Scientist: The target is an AsnC family transcriptional regulator from Alphaproteobacteria: MPFDRIDRHILTLLQSDGRISNSELADAVGLSPSACLRRVRALEDAGVIDRYVALLNQDRIGRRMDIFVEISLNSQSNEVLTAFEQAVAQSPEIMECYLMAGDADYMLRIAAADPTHFEHIHRDHLARLPGVSRMRSSFAIRTITRSTAFPLPAPSREQQRDAAPGPRA

The starting design is a minibinder of 63 residues: MEEYARRFGELFLEFWGKEKLSIDWRIEDEGDDRYVVLIFHYVNEDGTPDKKVERHYLGKRRR

Here is the predicted structure of the unmutated complex.
Amino acid sequence: MPFDRIDRHILTLLQSDGRISNSELADAVGLSPSACLRRVRALEDAGVIDRYVALLNQDRIGRRMDIFVEISLNSQSNEVLTAFEQAVAQSPEIMECYLMAGDADYMLRIAAADPTHFEHIHRDHLARLPGVSRMRSSFAIRTITRSTAFPLPAPSREQQRDAAPGPRA
Amino acid sequence: MEEYARRFGELFLEFWGKEKLSIDWRIEDEGDDRYVVLIFHYVNEDGTPDKKVERHYLGKRRR
């Protein structure tokens, strides 16, 4: 579903401030409050807006240690993959899990408070994962960037030219 | 499994202060005997790479 220019502006603002009021959002994008609300609801109904959540500051909640864990399984059978993935889904300490195309089968991300906390996570969660033949843990020293806002594609130059009755700003 | 996890924890906390630490864990089988191998890669204060390797017997393979 292609987004028009107003939808892109709405999404850009919402990705920056999900608590923006409908009246503020409408004013920012040049719509009446009712027209803005209908557009937002349409984006929600279409699944373009997935959900609204608060983003927490890892340092302030005491979880500044990022660990990336590469996993290799002992088999590629559906039974082994399913068991591993189900165990991952049951472990809230595993923040992210990706099936990888490279040498490792999966990549995990864990956010721990400190080394002692990671030891507990390893013992209680990682060591219990079924089917694992290899695990490699690497520790991020510093986070350079971690964006939650997707860049949104602009209309093509052809589309812009078709819709330009006068000089562009 | 619990014995391995405890030993992992002891070594991890011991080596945490090492520069550029990364930890490799893998299962190795020799015939019917199964082992877990822990490899702690790090860099010494003088900049030279080094490692600590421990191998722990887990018992016979489950068949």

Where do they meet?

Colleague: The binder's first helix lies against a helical stretch of the target carrying P115, F118, H122 and R123. Its first strand pairs with a target strand, where binder I23, W25 and I27 form backbone hydrogen bonds with target S137, M135 and S133, respectively. Binder F12, W16, L21 and I23 gather around target F139, and binder D24 forms salt bridges with target R134 and R136. These structures and all the effects we discuss are a model's unverified predictions, not measurements.

Scientist: Each step builds on the best design so far, the parent sequence. Suppose the binder has F to Y at position 12 and L to M at position 13. Does it become a poorer binder?

Colleague: No, it's predicted to be about as good as before. Y12 keeps the phenylalanine's contacts with target P115, F118 and F139, and M13 rests on P115 as leucine does. Similar side chains do similar jobs, and the parent sequence stays.

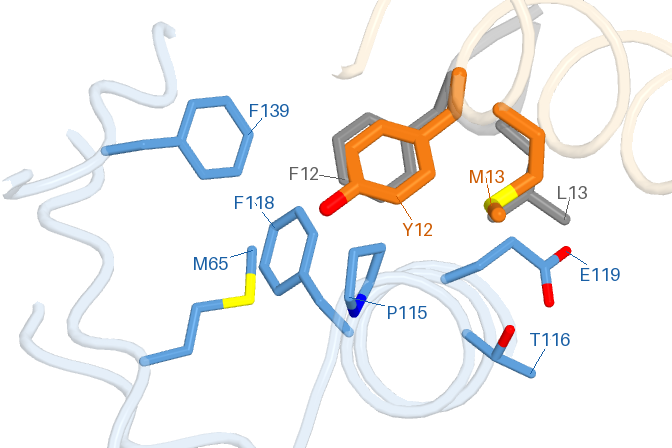
Binder F to Y at position 12 and L to M at position 13, with old side chains gray, new ones orange and target residues, including P115, F118 and F139, blue. Only one of the repeated predictions is pictured each time, with dashes for its possible hydrogen bonds; the discussion ignores those that don't recur across predictions.

Scientist: Is binding enhanced by D to E at position 24 with I to M at position 27?

Colleague: No, it's essentially unaltered in the model. E24 keeps the salt bridge to target R134 but loses the one to R136. M27 retains the hydrogen bond to target S133, which uses only backbone atoms. Binder Y4 loses its hydrogen bond to target H122, and binder W25 its contact with R134. Neither mutation is kept.

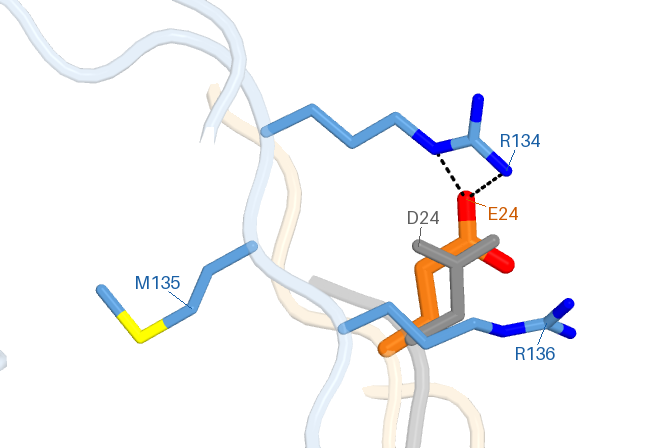
D to E at position 24, beside target R134, M135 and R136.

Scientist: Would F to W at position 12 with D to I at position 24 help or hurt?

Colleague: Hurt, by prediction, and the binder can't be placed reliably. Tryptophan may be too bulky beside target P115 and F118, while isoleucine can't form salt bridges with the target's arginines. Either could be responsible.

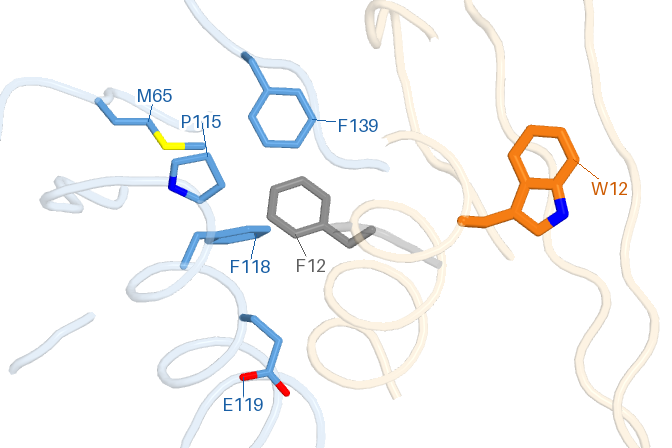
F to W at position 12, laid onto the parent's pose near target P115, F118 and F139.

Scientist: Is F to N at both positions 8 and 12 a neutral change?

Colleague: No, it's predicted to be detrimental, with no dependable arrangement of the complex. In the parent, F8 lies on target H122 and F12 on the patch around F118. Small, polar asparagines probably cover those surfaces poorly.

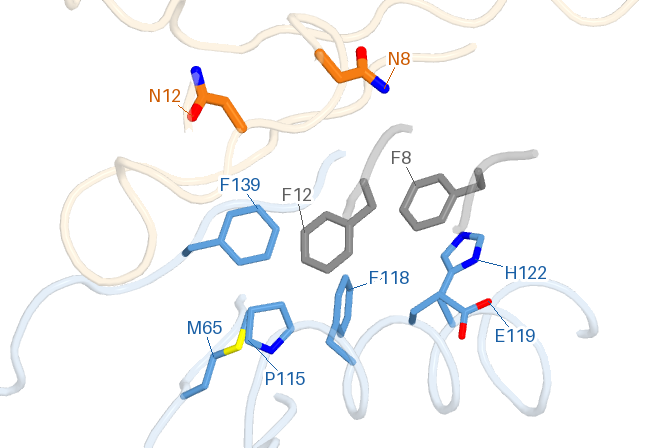
F to N at positions 8 and 12, laid onto the parent's pose near target F118, H122 and F139.

Scientist: What's the effect of F to M at position 12?

Colleague: Positive, in the model, so this becomes the parent sequence. M12 touches the same target residues, P115, F118 and F139, while binder L13 eases off P115. The contacts alone don't explain the gain, though a flexible hydrophobic chain may fit more comfortably than a ring.

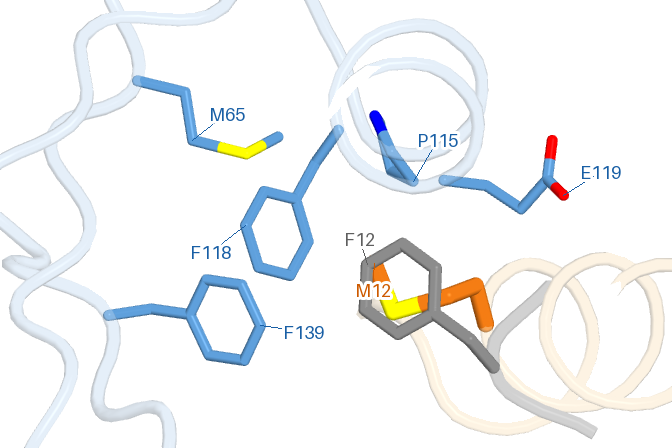
F to M at position 12, with target P115, F118 and F139.

Scientist: After W to Y at position 16 and W to T at position 25, does it bind more or less avidly?

Colleague: Less avidly, the prediction suggests, and its placement is uncertain. The parent's W16 contacts target M65, P115 and F139, and its W25 contacts target H122, V132 and M135. Shrinking both could loosen the fit, but this step can't separate them.

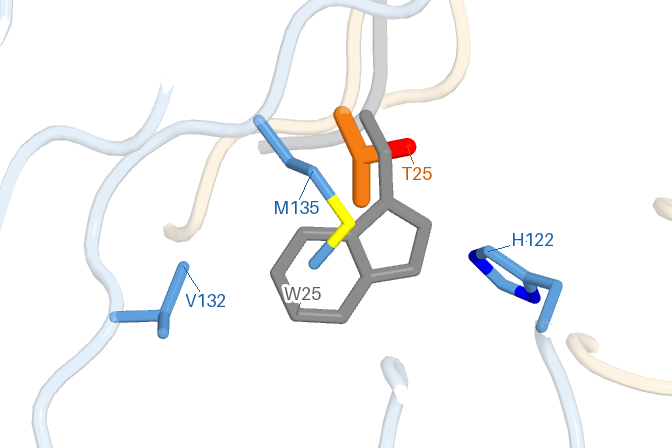
W to T at position 25, with target H122, V132 and M135.

Scientist: Suppose the only mutation is F to Y at position 8. Is that a poorer binder?

Colleague: Yes, a far poorer one by prediction, with no trustworthy bound structure. Binder F8 sits against target E119 and H122. Tyrosine adds only a hydroxyl, so I infer that the ring's tip has no room or no partner for a polar group.

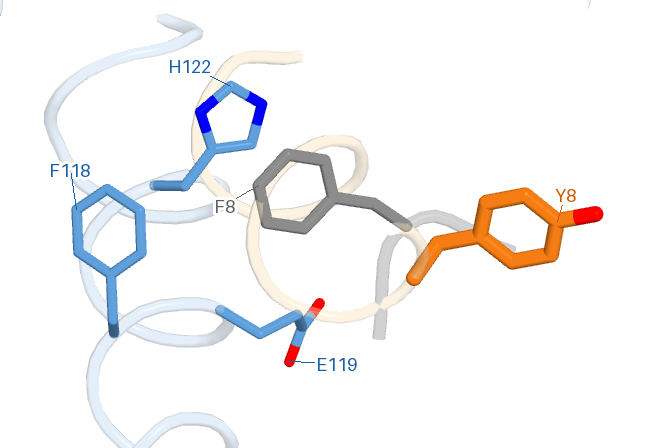
F to Y at position 8, laid onto the parent's pose near target F118, E119 and H122.

Scientist: Does G to S at position 17 with W to V at position 25 enhance binding?

Colleague: No, predicted binding is diminished, and the new contacts are unclear. Binder G17 has no consistent target contact, but its loop may need glycine's flexibility. Valine may also fall short of target H122, which W25 reaches.

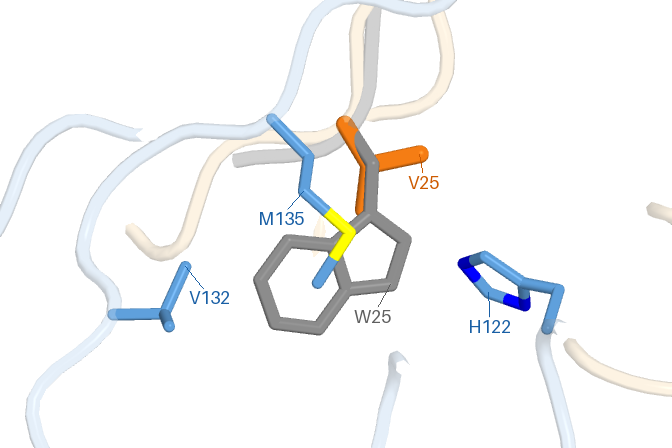
W to V at position 25, with target H122, V132 and M135.

Scientist: Would F to Q at position 8 plus I to Y at position 23 help or hurt?

Colleague: Hurt badly, according to the model, which finds no convincing way to seat the binder. Glutamine removes the ring lying on target H122, and tyrosine may crowd target F139, where I23 normally rests.

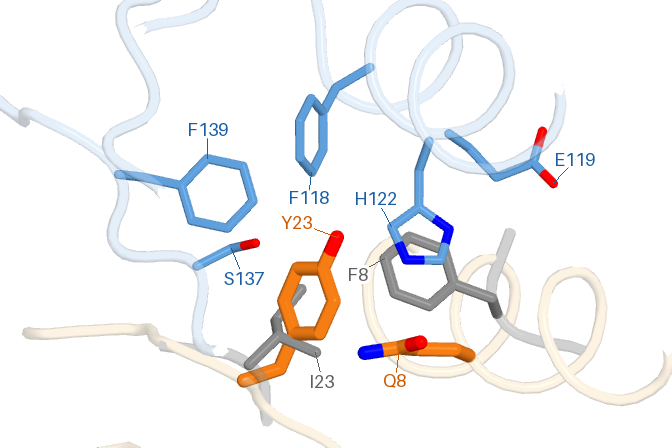
F to Q at position 8 and I to Y at position 23, with target H122, S137 and F139.

Scientist: Is I to T at position 23 neutral on its own?

Colleague: No, it's computed to be detrimental, and the binding geometry becomes doubtful. Threonine could still offer the backbone bond to target S137, but it's smaller and more polar. That suggests isoleucine's hydrophobic contact with target F139 matters too.

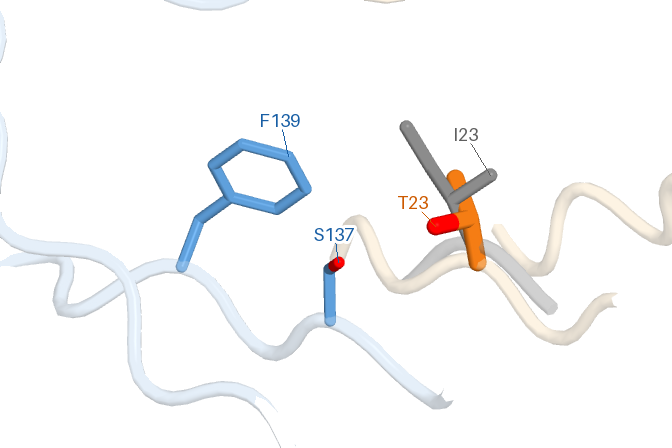
I to T at position 23, with target S137 and F139.

Scientist: Briefly, what's the effect of W to Y at position 16 with S to L at position 22?

Colleague: Strongly negative in the prediction, with no reliable complex to inspect. Binder S22 only grazes target R136, S137 and S138, whereas W16 spans target M65, P115 and F139. Both variants carrying Y16 fare worse, which casts suspicion on it, although neither isolates it.

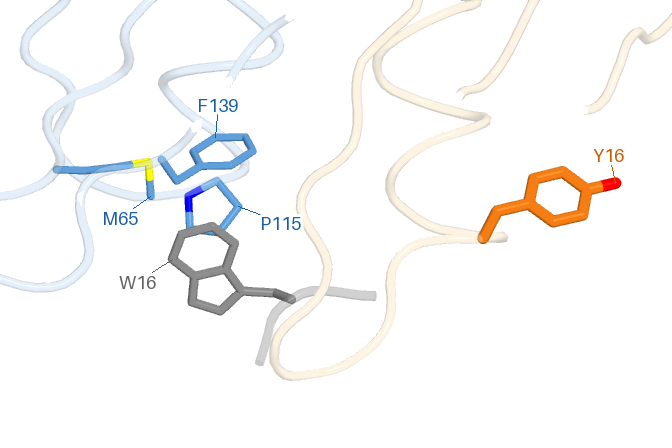
W to Y at position 16, laid onto the parent's pose near target M65, P115 and F139.

Scientist: With F to A at position 8 and D to Y at position 24, is binding more or less avid?

Colleague: Much less, the model suggests, and it can't settle on a placement. Alanine leaves only a methyl group where F8 meets target E119 and H122. D24 merely brushes target M135 and R136 in this parent, so the lost ring seems the likelier cause, though tyrosine's bulk could contribute.

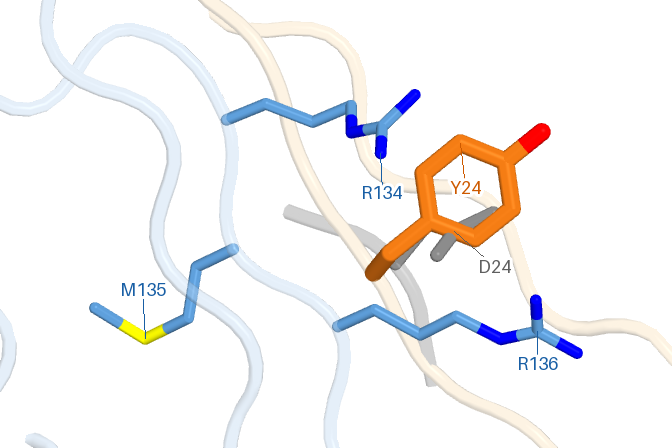
D to Y at position 24, with target R134, M135 and R136.

Scientist: Suppose we have F to H at position 8 and W to M at position 16. Is the binder poorer?

Colleague: Yes, it's predicted to be far poorer, with its contacts unresolved. Histidine offers target H122 a smaller, more polar ring, and methionine lacks the broad face that tryptophan presents to target M65, P115 and F139. Both may cost packing.

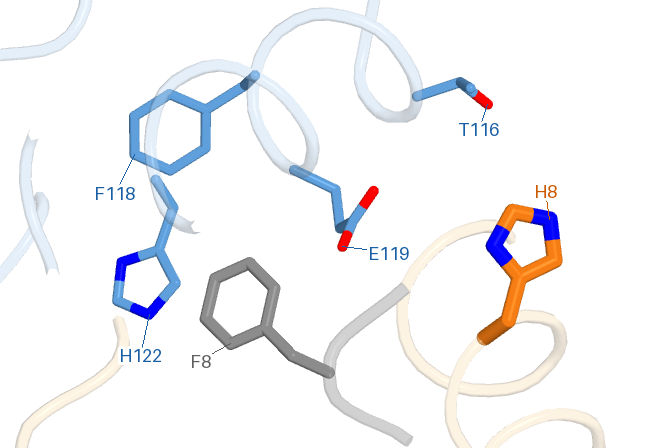
F to H at position 8, laid onto the parent's pose near target F118, E119 and H122.

Scientist: Is binding enhanced by F to Q at position 8 with L to F at position 13?

Colleague: No, it's diminished in the model, and no bound arrangement is credible. Binder L13 only skims target T116, and a larger hydrophobic group there apparently can't make up for losing the ring against target H122. The parent sequence still carries only M12 as a mutation.

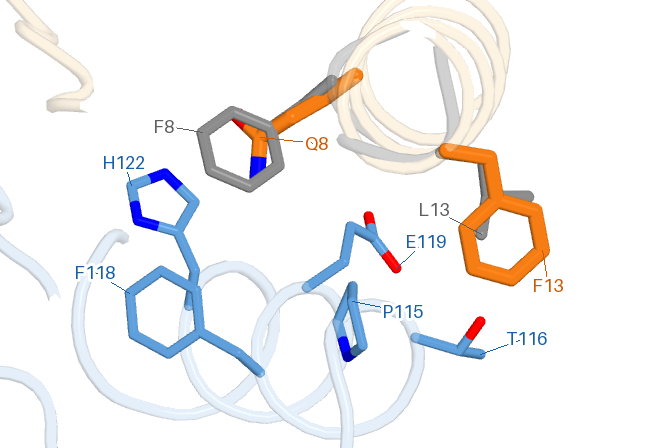
F to Q at position 8 and L to F at position 13, with target P115, T116 and H122.

Scientist: Would A to L at position 5 with W to Q at position 25 help or hurt?

Colleague: Help greatly, by prediction, and both enter the parent sequence. L5 meets target R123 as alanine does, with more nonpolar surface to lay along the arginine's chain. Q25 keeps the backbone bond to target M135 and trades tryptophan's packing for a hydrogen bond to target H122. Binder M1 also gains contact with R123, and binder I27 with target S133. An amide is a good partner for histidine, but neither mutation can take the credit alone.

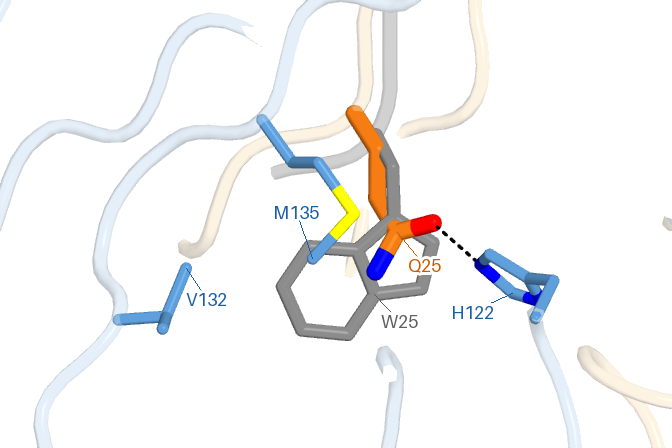
W to Q at position 25, with target H122, V132 and M135.

Scientist: Is F to E at position 8 neutral for binding?

Colleague: No, it's predicted to be highly detrimental. The parent's F8 now nestles against target F118, E119 and H122, while E8 hardly reaches H122. A negative charge near target E119 may add to the cost. New contacts from binder L13 to target P115 and binder D24 to target R136 don't compensate.

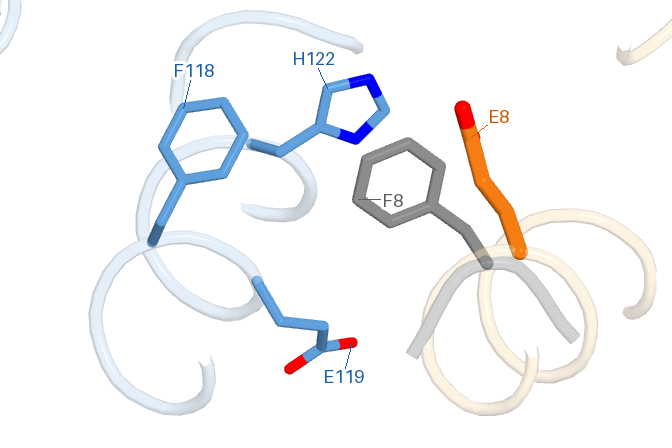
F to E at position 8, with target F118, E119 and H122.

Scientist: What does W to I at position 16 do to binding?

Colleague: Negative, as computed. I16 still touches target P115 and F139 but loses M65, probably for lack of reach. Binder M12 and L13 gain contacts, but F8 loses target E119, and binder R26 comes close to target R134, another positive charge. The parent keeps W16.

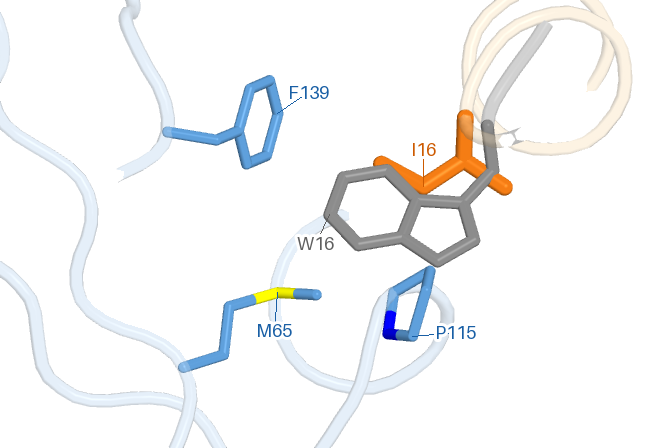
W to I at position 16, with target M65, P115 and F139.

Scientist: After L to F at position 13 and L to Y at position 21, does it bind more or less avidly?

Colleague: Far less avidly in the prediction, which leaves its position on the target in doubt. Binder L13 lightly contacts target P115 and T116, and L21 leans on target F139 from a loop. Aromatic rings may be too bulky at either spot.

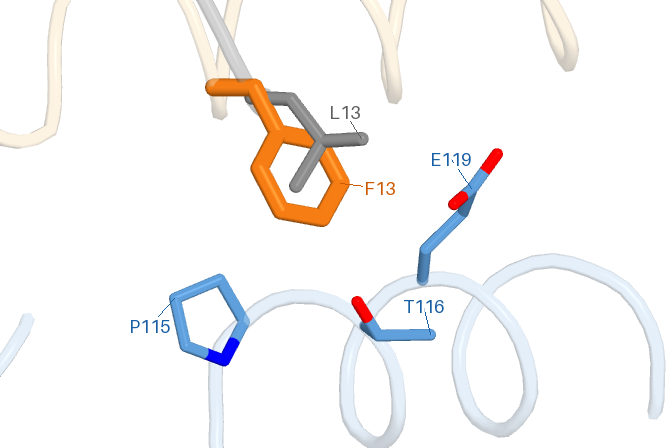
L to F at position 13, with target P115, T116 and E119.

Scientist: Suppose it carries M to L at position 12 and S to V at position 22. Does it become a poorer binder?

Colleague: No, a better one by prediction, and both mutations are kept. V22 rests against target R136, which serine only grazes, and valine's branched side chain generally suits strands. L12 keeps target P115 and gains E119 but gives up F118 and F139, while binder F8 loses E119. Those mixed changes don't reveal which mutation drives the gain.

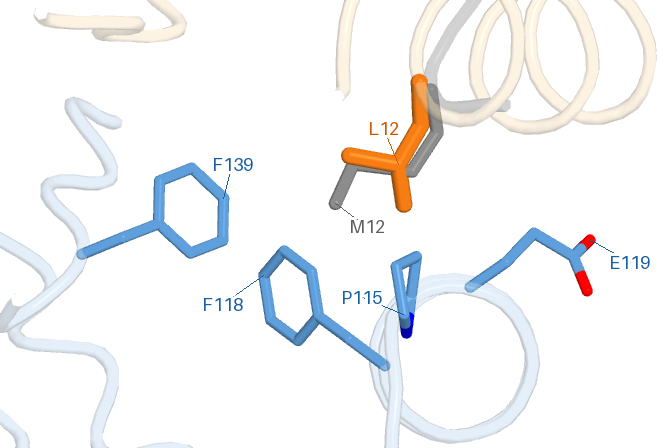
M to L at position 12, with target P115, F118, E119 and F139.

Scientist: Which design is best overall?

Colleague: The one combining L5, L12, V22 and Q25. It has a confidently modelled interface and is predicted to bind far better than the start: MEEYLRRFGELLLEFWGKEKLVIDQRIEDEGDDRYVVLIFHYVNEDGTPDKKVERHYLGKRRR

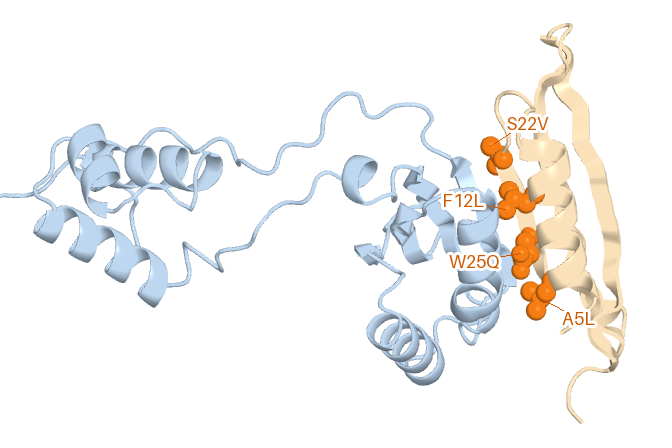
The whole final complex, with the target pale blue, the binder pale orange and side chains that differ from the start as orange spheres.

Scientist: So what does this target want from a binder?

Colleague: The predictions favor a strand that pairs with target S133, M135 and S137, backed by closely fitted hydrophobic side chains. Single mutations give the clearest evidence. They favor phenylalanine at binder position 8 against target F118 and H122, tryptophan at 16 across target M65, P115 and F139, and isoleucine at 23 on F139. At 12 they prefer methionine to phenylalanine.

Paired mutations support leucine at 12 with valine at 22, the latter against target R136, and leucine at 5 on target R123 with glutamine at 25 hydrogen bonding to target H122. Binder D24 offers a salt bridge to target R134, though its contribution is never isolated.

The predictions argue against replacing F8, even with tyrosine, against shrinking W16, and against a small polar residue at 23. Less certainly, since those mutations come in pairs, they also disfavor extra aromatic bulk at binder positions 12, 13, 21, 23 and 24.